The target was the N-terminal part of a bacterial MaoC-like dehydratase domain-containing protein.

Target sequence: MAMVERLAAFATTAKQKDFEWDFTKGVESYETWDEIEIGASGPGMRVFEVTEDDILSFNRSCLETDPMLVDPEYAAAHGGLRQHPLFVVQVVFWCIDTGIGSWLRSPGARNPGQHIELFEPFVVGETITATITHQDKWIRRDKTYVEDEVALHNQDGVLKAVWFTRLIIPPNRAELVRYASL

Starting minibinder sequence: MALADFVYDRNGEYPISSKKKEYEKADVTVYTTKDKNGNEVFAVLYKYKSEKKKTIKGFSDKEDLEDFLEEF

The predicted pose of the binder on its target:
Amino acid sequence: MAMVERLAAFATTAKQKDFEWDFTKGVESYETWDEIEIGASGPGMRVFEVTEDDILSFNRSCLETDPMLVDPEYAAAHGGLRQHPLFVVQVVFWCIDTGIGSWLRSPGARNPGQHIELFEPFVVGETITATITHQDKWIRRDKTYVEDEVALHNQDGVLKAVWFTRLIIPPNRAELVRYASL
Amino acid sequence: MALADFVYDRNGEYPISSKKKEYEKADVTVYTTKDKNGNEVFAVLYKYKSEKKKTIKGFSDKEDLEDFLEEF
């Protein structure tokens, strides 16, 4: 069975079915380093409406065996379905999609500067939005770096998480074309 | 871009495995999956017992991961 067919067999939520798994698609429309303005900020392209099925589907894709993560009937009898800690990654990538901050999704050079701070868990029924800010950019050893911040808030402005990332991105349109043709 | 590889783990194509370890000063869980090329990538969830926040940090090199784990 091809990889795409196996992915389809596990895609059980509307979001999973609508999610673009090929992170190189759309990269030609991303901001190049010379176009980035430090301090510019904008919203992610989509909102994430948190459902139990989203949480459950992610838990199962992690091949967890804990019934509090993968058995909704058991979990309901024992305090409610638990949320996998990495679920935040899916929420961020759904929200930013191909908009501002999209380089976070794109394959690039290894960057040990990525981390996520977690403040509040997601709650079923919440609507989560992302705000992306270009925090800094610089050149080092002929590579063009950007530092982005992605903040997640619910509909009441409660901060859920912040993702900090440093990325090497194409310096200009000419180099983006070369990047996209590889 | 280690953390990007943890988006739905491709619905079981590259499953996420975990290993928990409790250190004196921190609770740590290491998650492992593979990128699209089959190379191992890692995410470390950690919380220092003296702090309220939890942090997830991504690694695409096992030696970098092992170096980071020595901090605990």

All structures and binding outcomes here were predicted by a computer model, and none was measured.

The first design changed the binder's valine 7 to phenylalanine, in a loop, and ranked about level with the starting sequence, which remained the baseline. Val7 already lay against the target's Phe19, Val89, Gln90 and Phe93. The ring kept these neighbours and added Trp21, so reaching further across this largely hydrophobic patch brought no evident benefit.

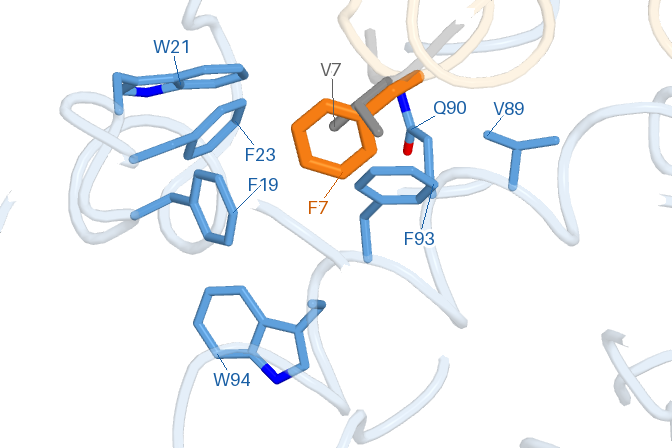
Valine 7 to phenylalanine, with the old side chain in gray, the new in orange, and target residues including Phe19, Trp21 and Phe93 in blue. The close-ups each come from a single predicted structure, whose polar contacts are dashed; a bond that most other predictions lack is treated as absent in the text.

Phenylalanine 6 to lysine, in the first helix, came together with lysine 53 to asparagine, in a loop. Computed binding went down. Lys6 gave up the hydrophobic contact with target Leu86, while Asn53 traded a salt bridge to target Glu117 for a hydrogen bond and a contact with nearby Phe119. Either loss could have mattered.

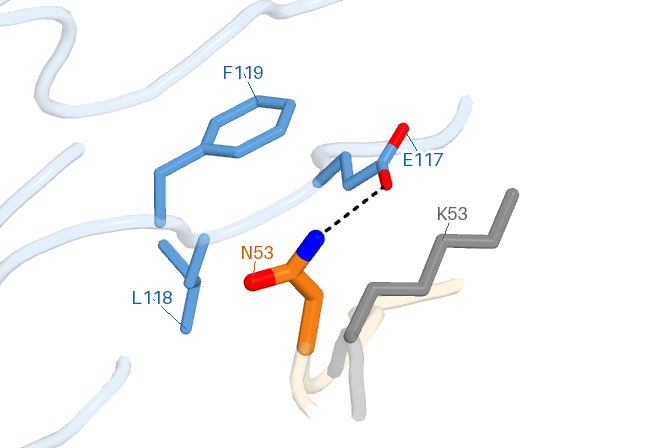
Lysine 53 to asparagine, beside target Glu117, Leu118 and Phe119.

Pairing phenylalanine 6 to glycine with aspartate 9 to tyrosine left the ranking about the same, and neither was kept. Glycine lost the contact with target Leu86, while loop position 9, previously unengaged, reached target Met3, Leu7 and Phe23. The loss and gain may have cancelled, or both may have been small.

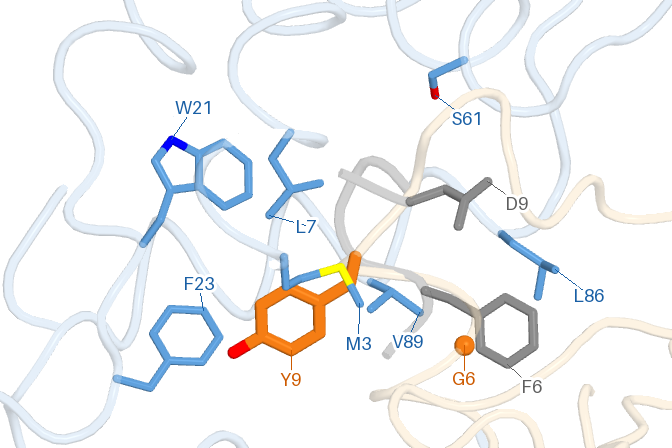
Phenylalanine 6 to glycine and aspartate 9 to tyrosine, with target Met3, Leu7, Phe23 and Leu86.

With lysine 57 to glutamate, in the fourth strand, computed binding held steady and the baseline stood. Both side chains rested against target His115, and glutamate added a hydrogen bond to it. Tolerance of a charge reversal suggested that charge mattered little here.

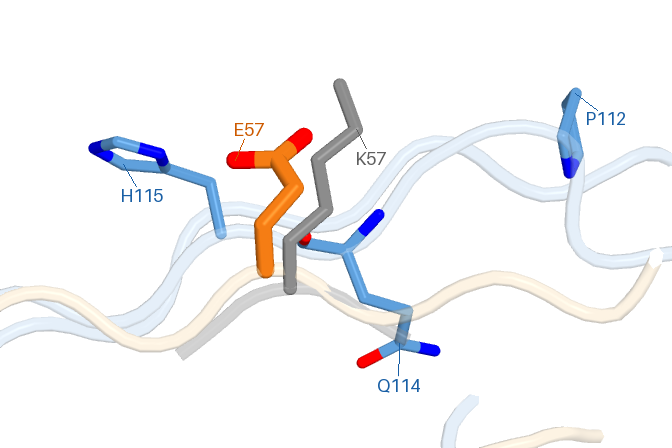
Lysine 57 to glutamate, near target Pro112, Gln114 and His115.

A design combining phenylalanine 6 to alanine with tyrosine 8 to phenylalanine ranked alongside the baseline and was set aside. Position 6 let go of target Leu86, and loop position 8 of target Gln16, Trp21, Phe58 and Gln90. The contacts did not explain why these losses cost so little.

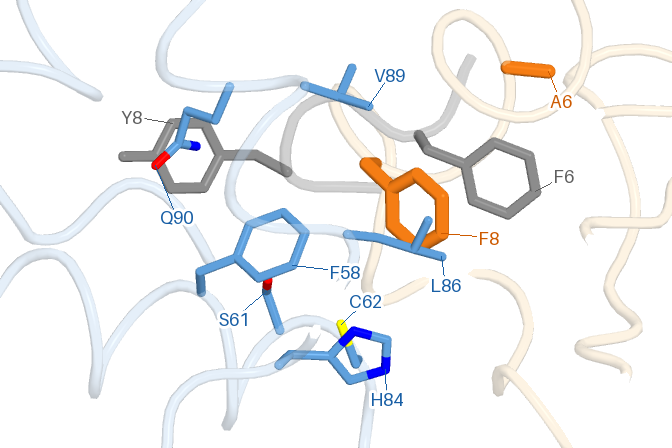
Phenylalanine 6 to alanine and tyrosine 8 to phenylalanine, with target Phe58, Leu86 and Gln90.

Changing glutamate 13 to arginine, in the loop after the first helix, gave a design that ranked higher and became the baseline. Glu13 had no consistent partner, and Arg13 only grazed target Leu7, too little to explain the gain. Removing a negative charge or adding a long hydrogen-bond donor may have helped the loop settle against the target.

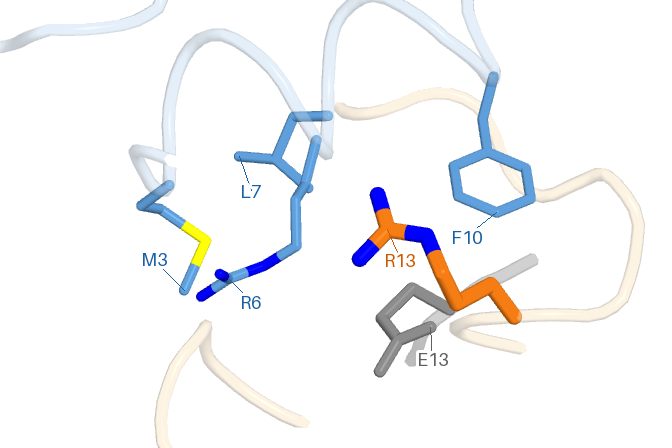
Glutamate 13 to arginine, near target Met3, Arg6, Leu7 and Phe10.

On this background, methionine 1 to isoleucine made no appreciable difference to computed binding and was dropped. At the binder's tip, Met1 lay against target Leu104 and Trp163, whereas the branched isoleucine merely brushed Leu104, Ser106, Ala109 and Asn111. Close packing by this side chain seemed dispensable.

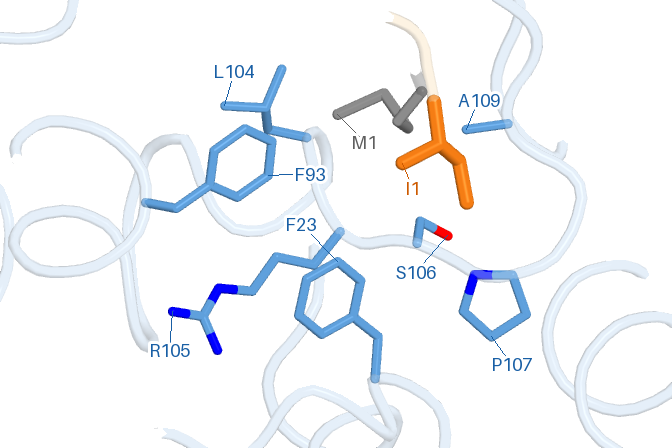
Methionine 1 to isoleucine, with target Leu104, Ser106 and Ala109.

Tyrosine 8 to phenylalanine, now tested alone, ranked about even with the baseline, so tyrosine stayed. Tyr8 had touched target Leu7 and Trp21. The binder repositioned, and Phe8 sat among target Phe10, Ala11, Gln16, Trp21, Phe58, Ser61 and Gln90, with a backbone hydrogen bond to the last. A richer set of contacts did not translate into stronger predicted binding.

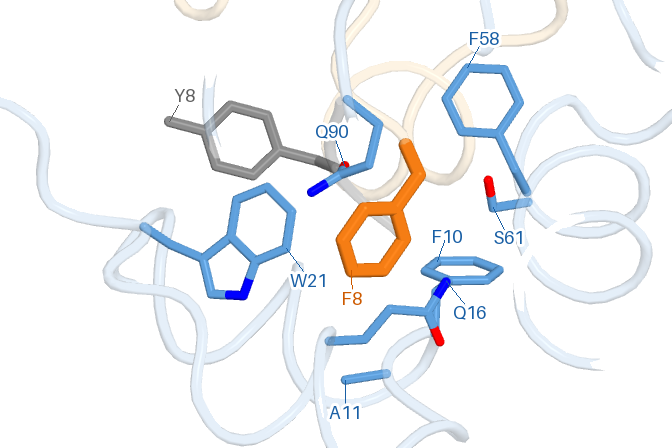
Tyrosine 8 to phenylalanine, among target Phe10, Trp21, Phe58 and Gln90.

Next came isoleucine 16 to valine, in a loop, with threonine 55 to isoleucine, in the fourth strand. Computed binding went up, and both joined Arg13 in the baseline. The smaller Val16 kept target Cys62 but no longer reached Leu86, while Ile55 lay against target His115 as threonine had. Elsewhere, binder Tyr8 gained a hydrogen bond to the backbone of target Phe10, binder Asp9 met target Phe19, and binder Arg10 paired its backbone with that of target Gln16. The loop apparently seated better, though this design alone could not credit either replacement.

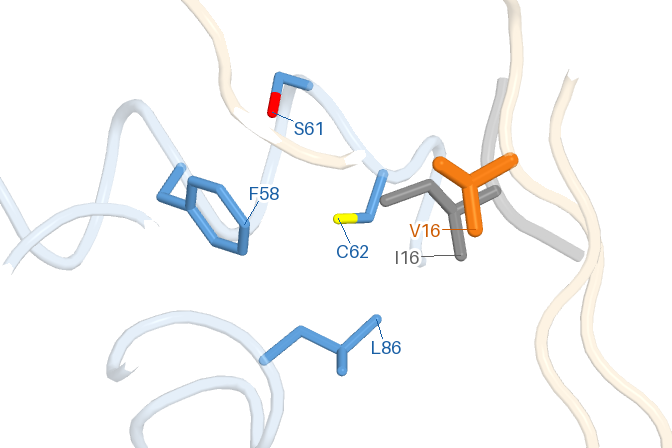
Isoleucine 16 to valine, with target Phe58, Ser61, Cys62 and Leu86.

Alanine 4 to leucine, in the first helix, together with alanine 43 to leucine, in the third strand, ranked far lower. Leu4 kept target Phe93 but exchanged Trp21 for Phe23, and position 43 still touched target Leu86. The binder moved, and its Val7 lost target Phe19 and Trp21. Extra bulk at one or both sites probably disturbed a close fit.

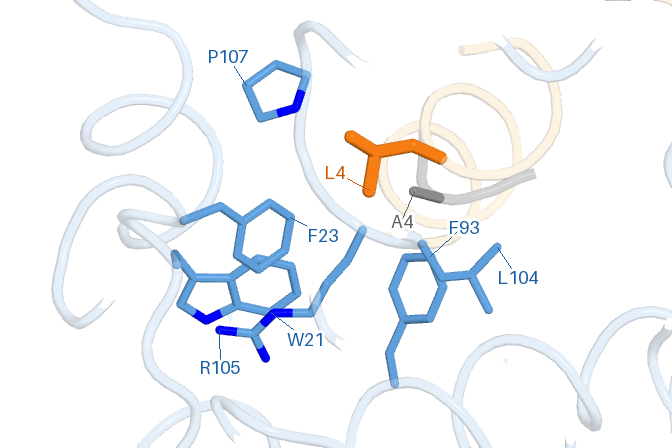
Alanine 4 to leucine, beside target Trp21, Phe23 and Phe93.

The replacement of aspartate 9 to phenylalanine sent computed binding down. In this baseline, Asp9 formed a salt bridge with target Arg6 and touched Phe19 and Trp21. The ring kept both aromatic neighbours and added target Leu7, Ala11 and Gln16, but the salt bridge vanished, the binder shifted, and its Tyr8 lost target Phe10. Added packing apparently could not make up for the charge pair. Tyrosine had been tolerated here earlier, in a paired design whose baseline had no such bridge to lose.

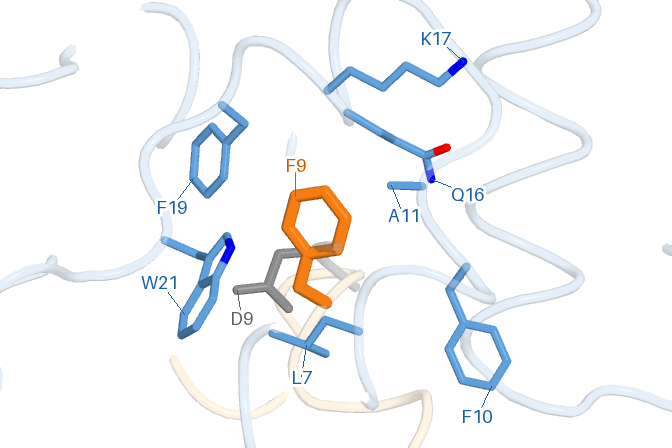
Aspartate 9 to phenylalanine, with the old binder overlaid on the new pose, near target Leu7, Phe19 and Trp21.

Aspartate 9 to alanine also ranked lower. Alanine made no lasting contact, and as the binder moved, its Arg10, Asn11 and Arg13 lost backbone hydrogen bonds to target Gln16, Arg6 and Leu7, respectively. Since large and small nonpolar residues both fell short, the aspartate's bridge to target Arg6 likely helped position the loop.

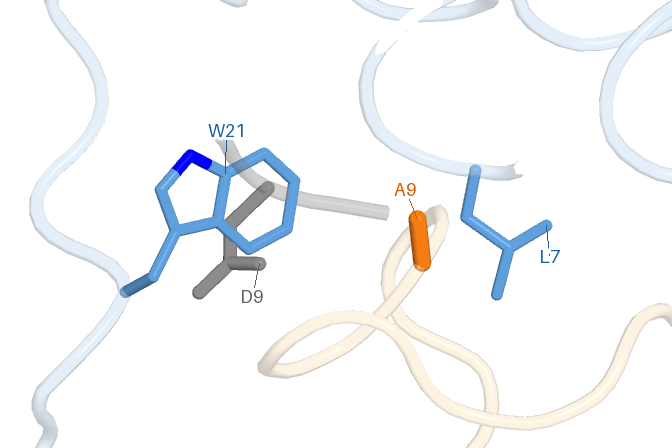
Aspartate 9 to alanine, with the old binder overlaid on the new pose, near target Leu7 and Trp21.

When proline 15 to leucine was combined with lysine 53 to arginine, computed binding went down sharply. Arg53 preserved the salt bridge to target Glu117. Loop position 15 moved from target Leu7 to Leu63, and binder Val7 and Tyr8 lost target Phe19 and Ala11, respectively. Losing proline's backbone restraint was a plausible cause, but neither replacement was tested alone.

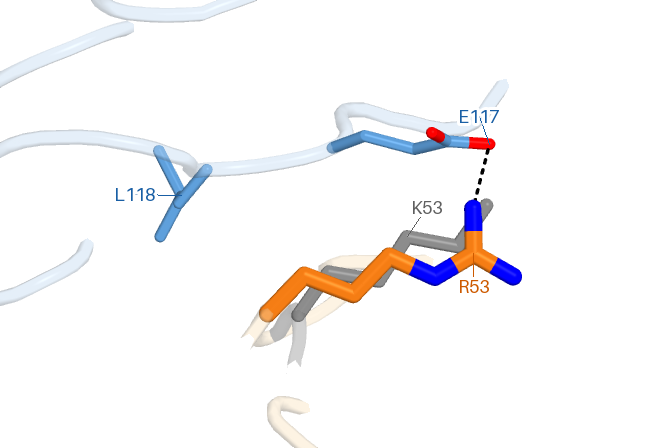
Lysine 53 to arginine, beside target Glu117 and Leu118.

Phenylalanine 6 to leucine ranked far below the baseline. Leucine still touched target Leu86, but the binder settled differently, its Tyr8 losing target Phe10 and its Met1 losing target Arg105. Glycine and alanine had been tolerated here in earlier paired designs, so the ring may have become important only with the later loop arrangement.

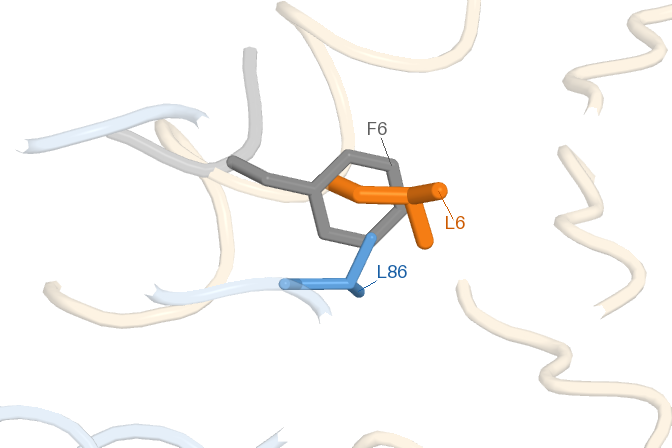
Phenylalanine 6 to leucine, beside target Leu86.

Alanine 2 to tyrosine, in the first helix, plus arginine 13 to phenylalanine lowered computed binding. Position 2 stayed marginal, skimming target Gln114 and now Asn111. Arg13 had by this stage acquired a backbone pairing with target Leu7 and hydrogen bonds to both the backbone and side chain of target Ser61. In the altered pose, Phe13 simply leaned on target Arg6 and Leu7. The lost hydrogen bonds offered the likelier explanation, although Tyr2 could have contributed.

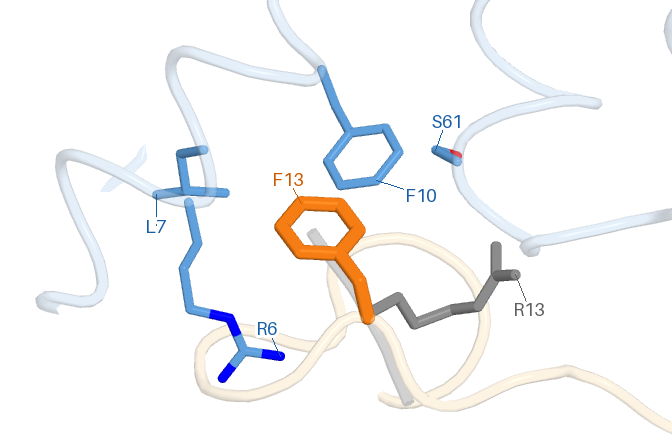
Arginine 13 to phenylalanine, with the old binder overlaid on the new pose, near target Arg6, Leu7 and Ser61.

Changing valine 16 to isoleucine restored the original residue while keeping Ile55, and the design ranked lower. Ile16 touched target Leu86 again as well as Cys62, but binder Tyr8 lost its packing and hydrogen bond with target Phe10. This isolated a benefit of valine, whose smaller size may have let the loop lie correctly against the target.

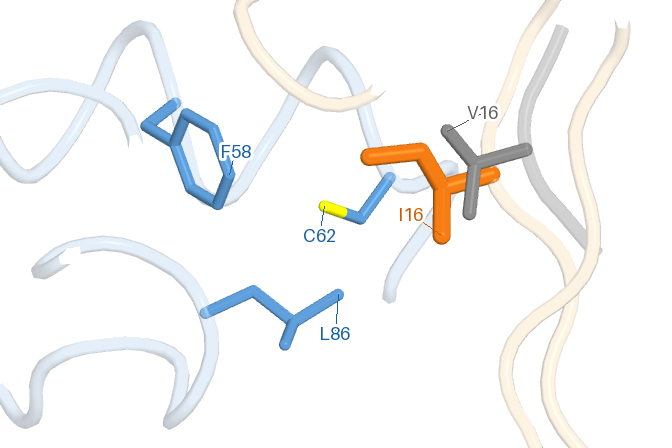
Valine 16 to isoleucine, with target Phe58, Cys62 and Leu86.

The best design overall carried glutamate 13 to arginine, isoleucine 16 to valine and threonine 55 to isoleucine. It ranked far higher than the start, and its interface was predicted with confidence.

Final sequence: MALADFVYDRNGRYPVSSKKKEYEKADVTVYTTKDKNGNEVFAVLYKYKSEKKKIIKGFSDKEDLEDFLEEF

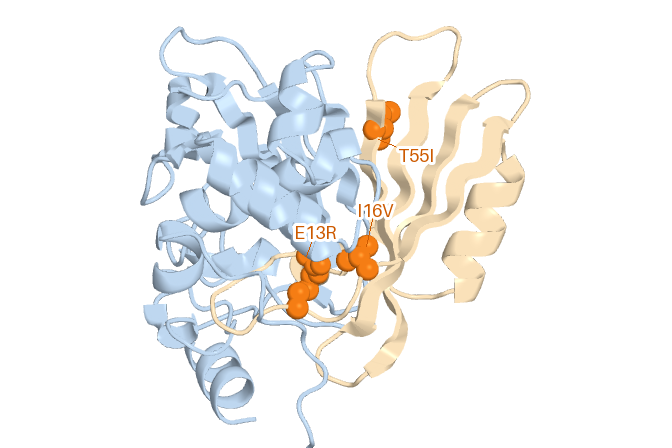
The whole final complex, with the target in pale blue, the binder in pale orange and side chains that differ from the start as orange spheres.

The predictions favored a binder that combined hydrophobic packing, strand pairing and a hydrogen-bonded loop. In and around the first helix, Leu3 met target Ile116 and Trp163, the compact Ala4 and Val7 covered target Trp21 and Phe93, and the aromatic Phe6 joined Tyr31 and Ala43 around target Leu86. In the fourth strand, Lys54 and Ile56 paired their backbones with target Leu118 and Ile116, beside a salt bridge from binder Lys53 to target Glu117.

The clearest predicted preferences lay in the binder's loop: an acidic residue at 9 facing target Arg6, arginine at 13 donating hydrogen bonds to target Ser61, and valine in preference to isoleucine at 16. Either aromatic residue served at 8 when tested, though the final tyrosine hydrogen-bonded to the target's backbone. Proline seemed worth keeping at 15, while the contribution of Ile55 remained unresolved. The predictions argued against nonpolar residues at 9 and leucine at 6 in the final arrangement, against enlarging 4 and 43 together, and against gaining packing at the expense of the loop's hydrogen bonds.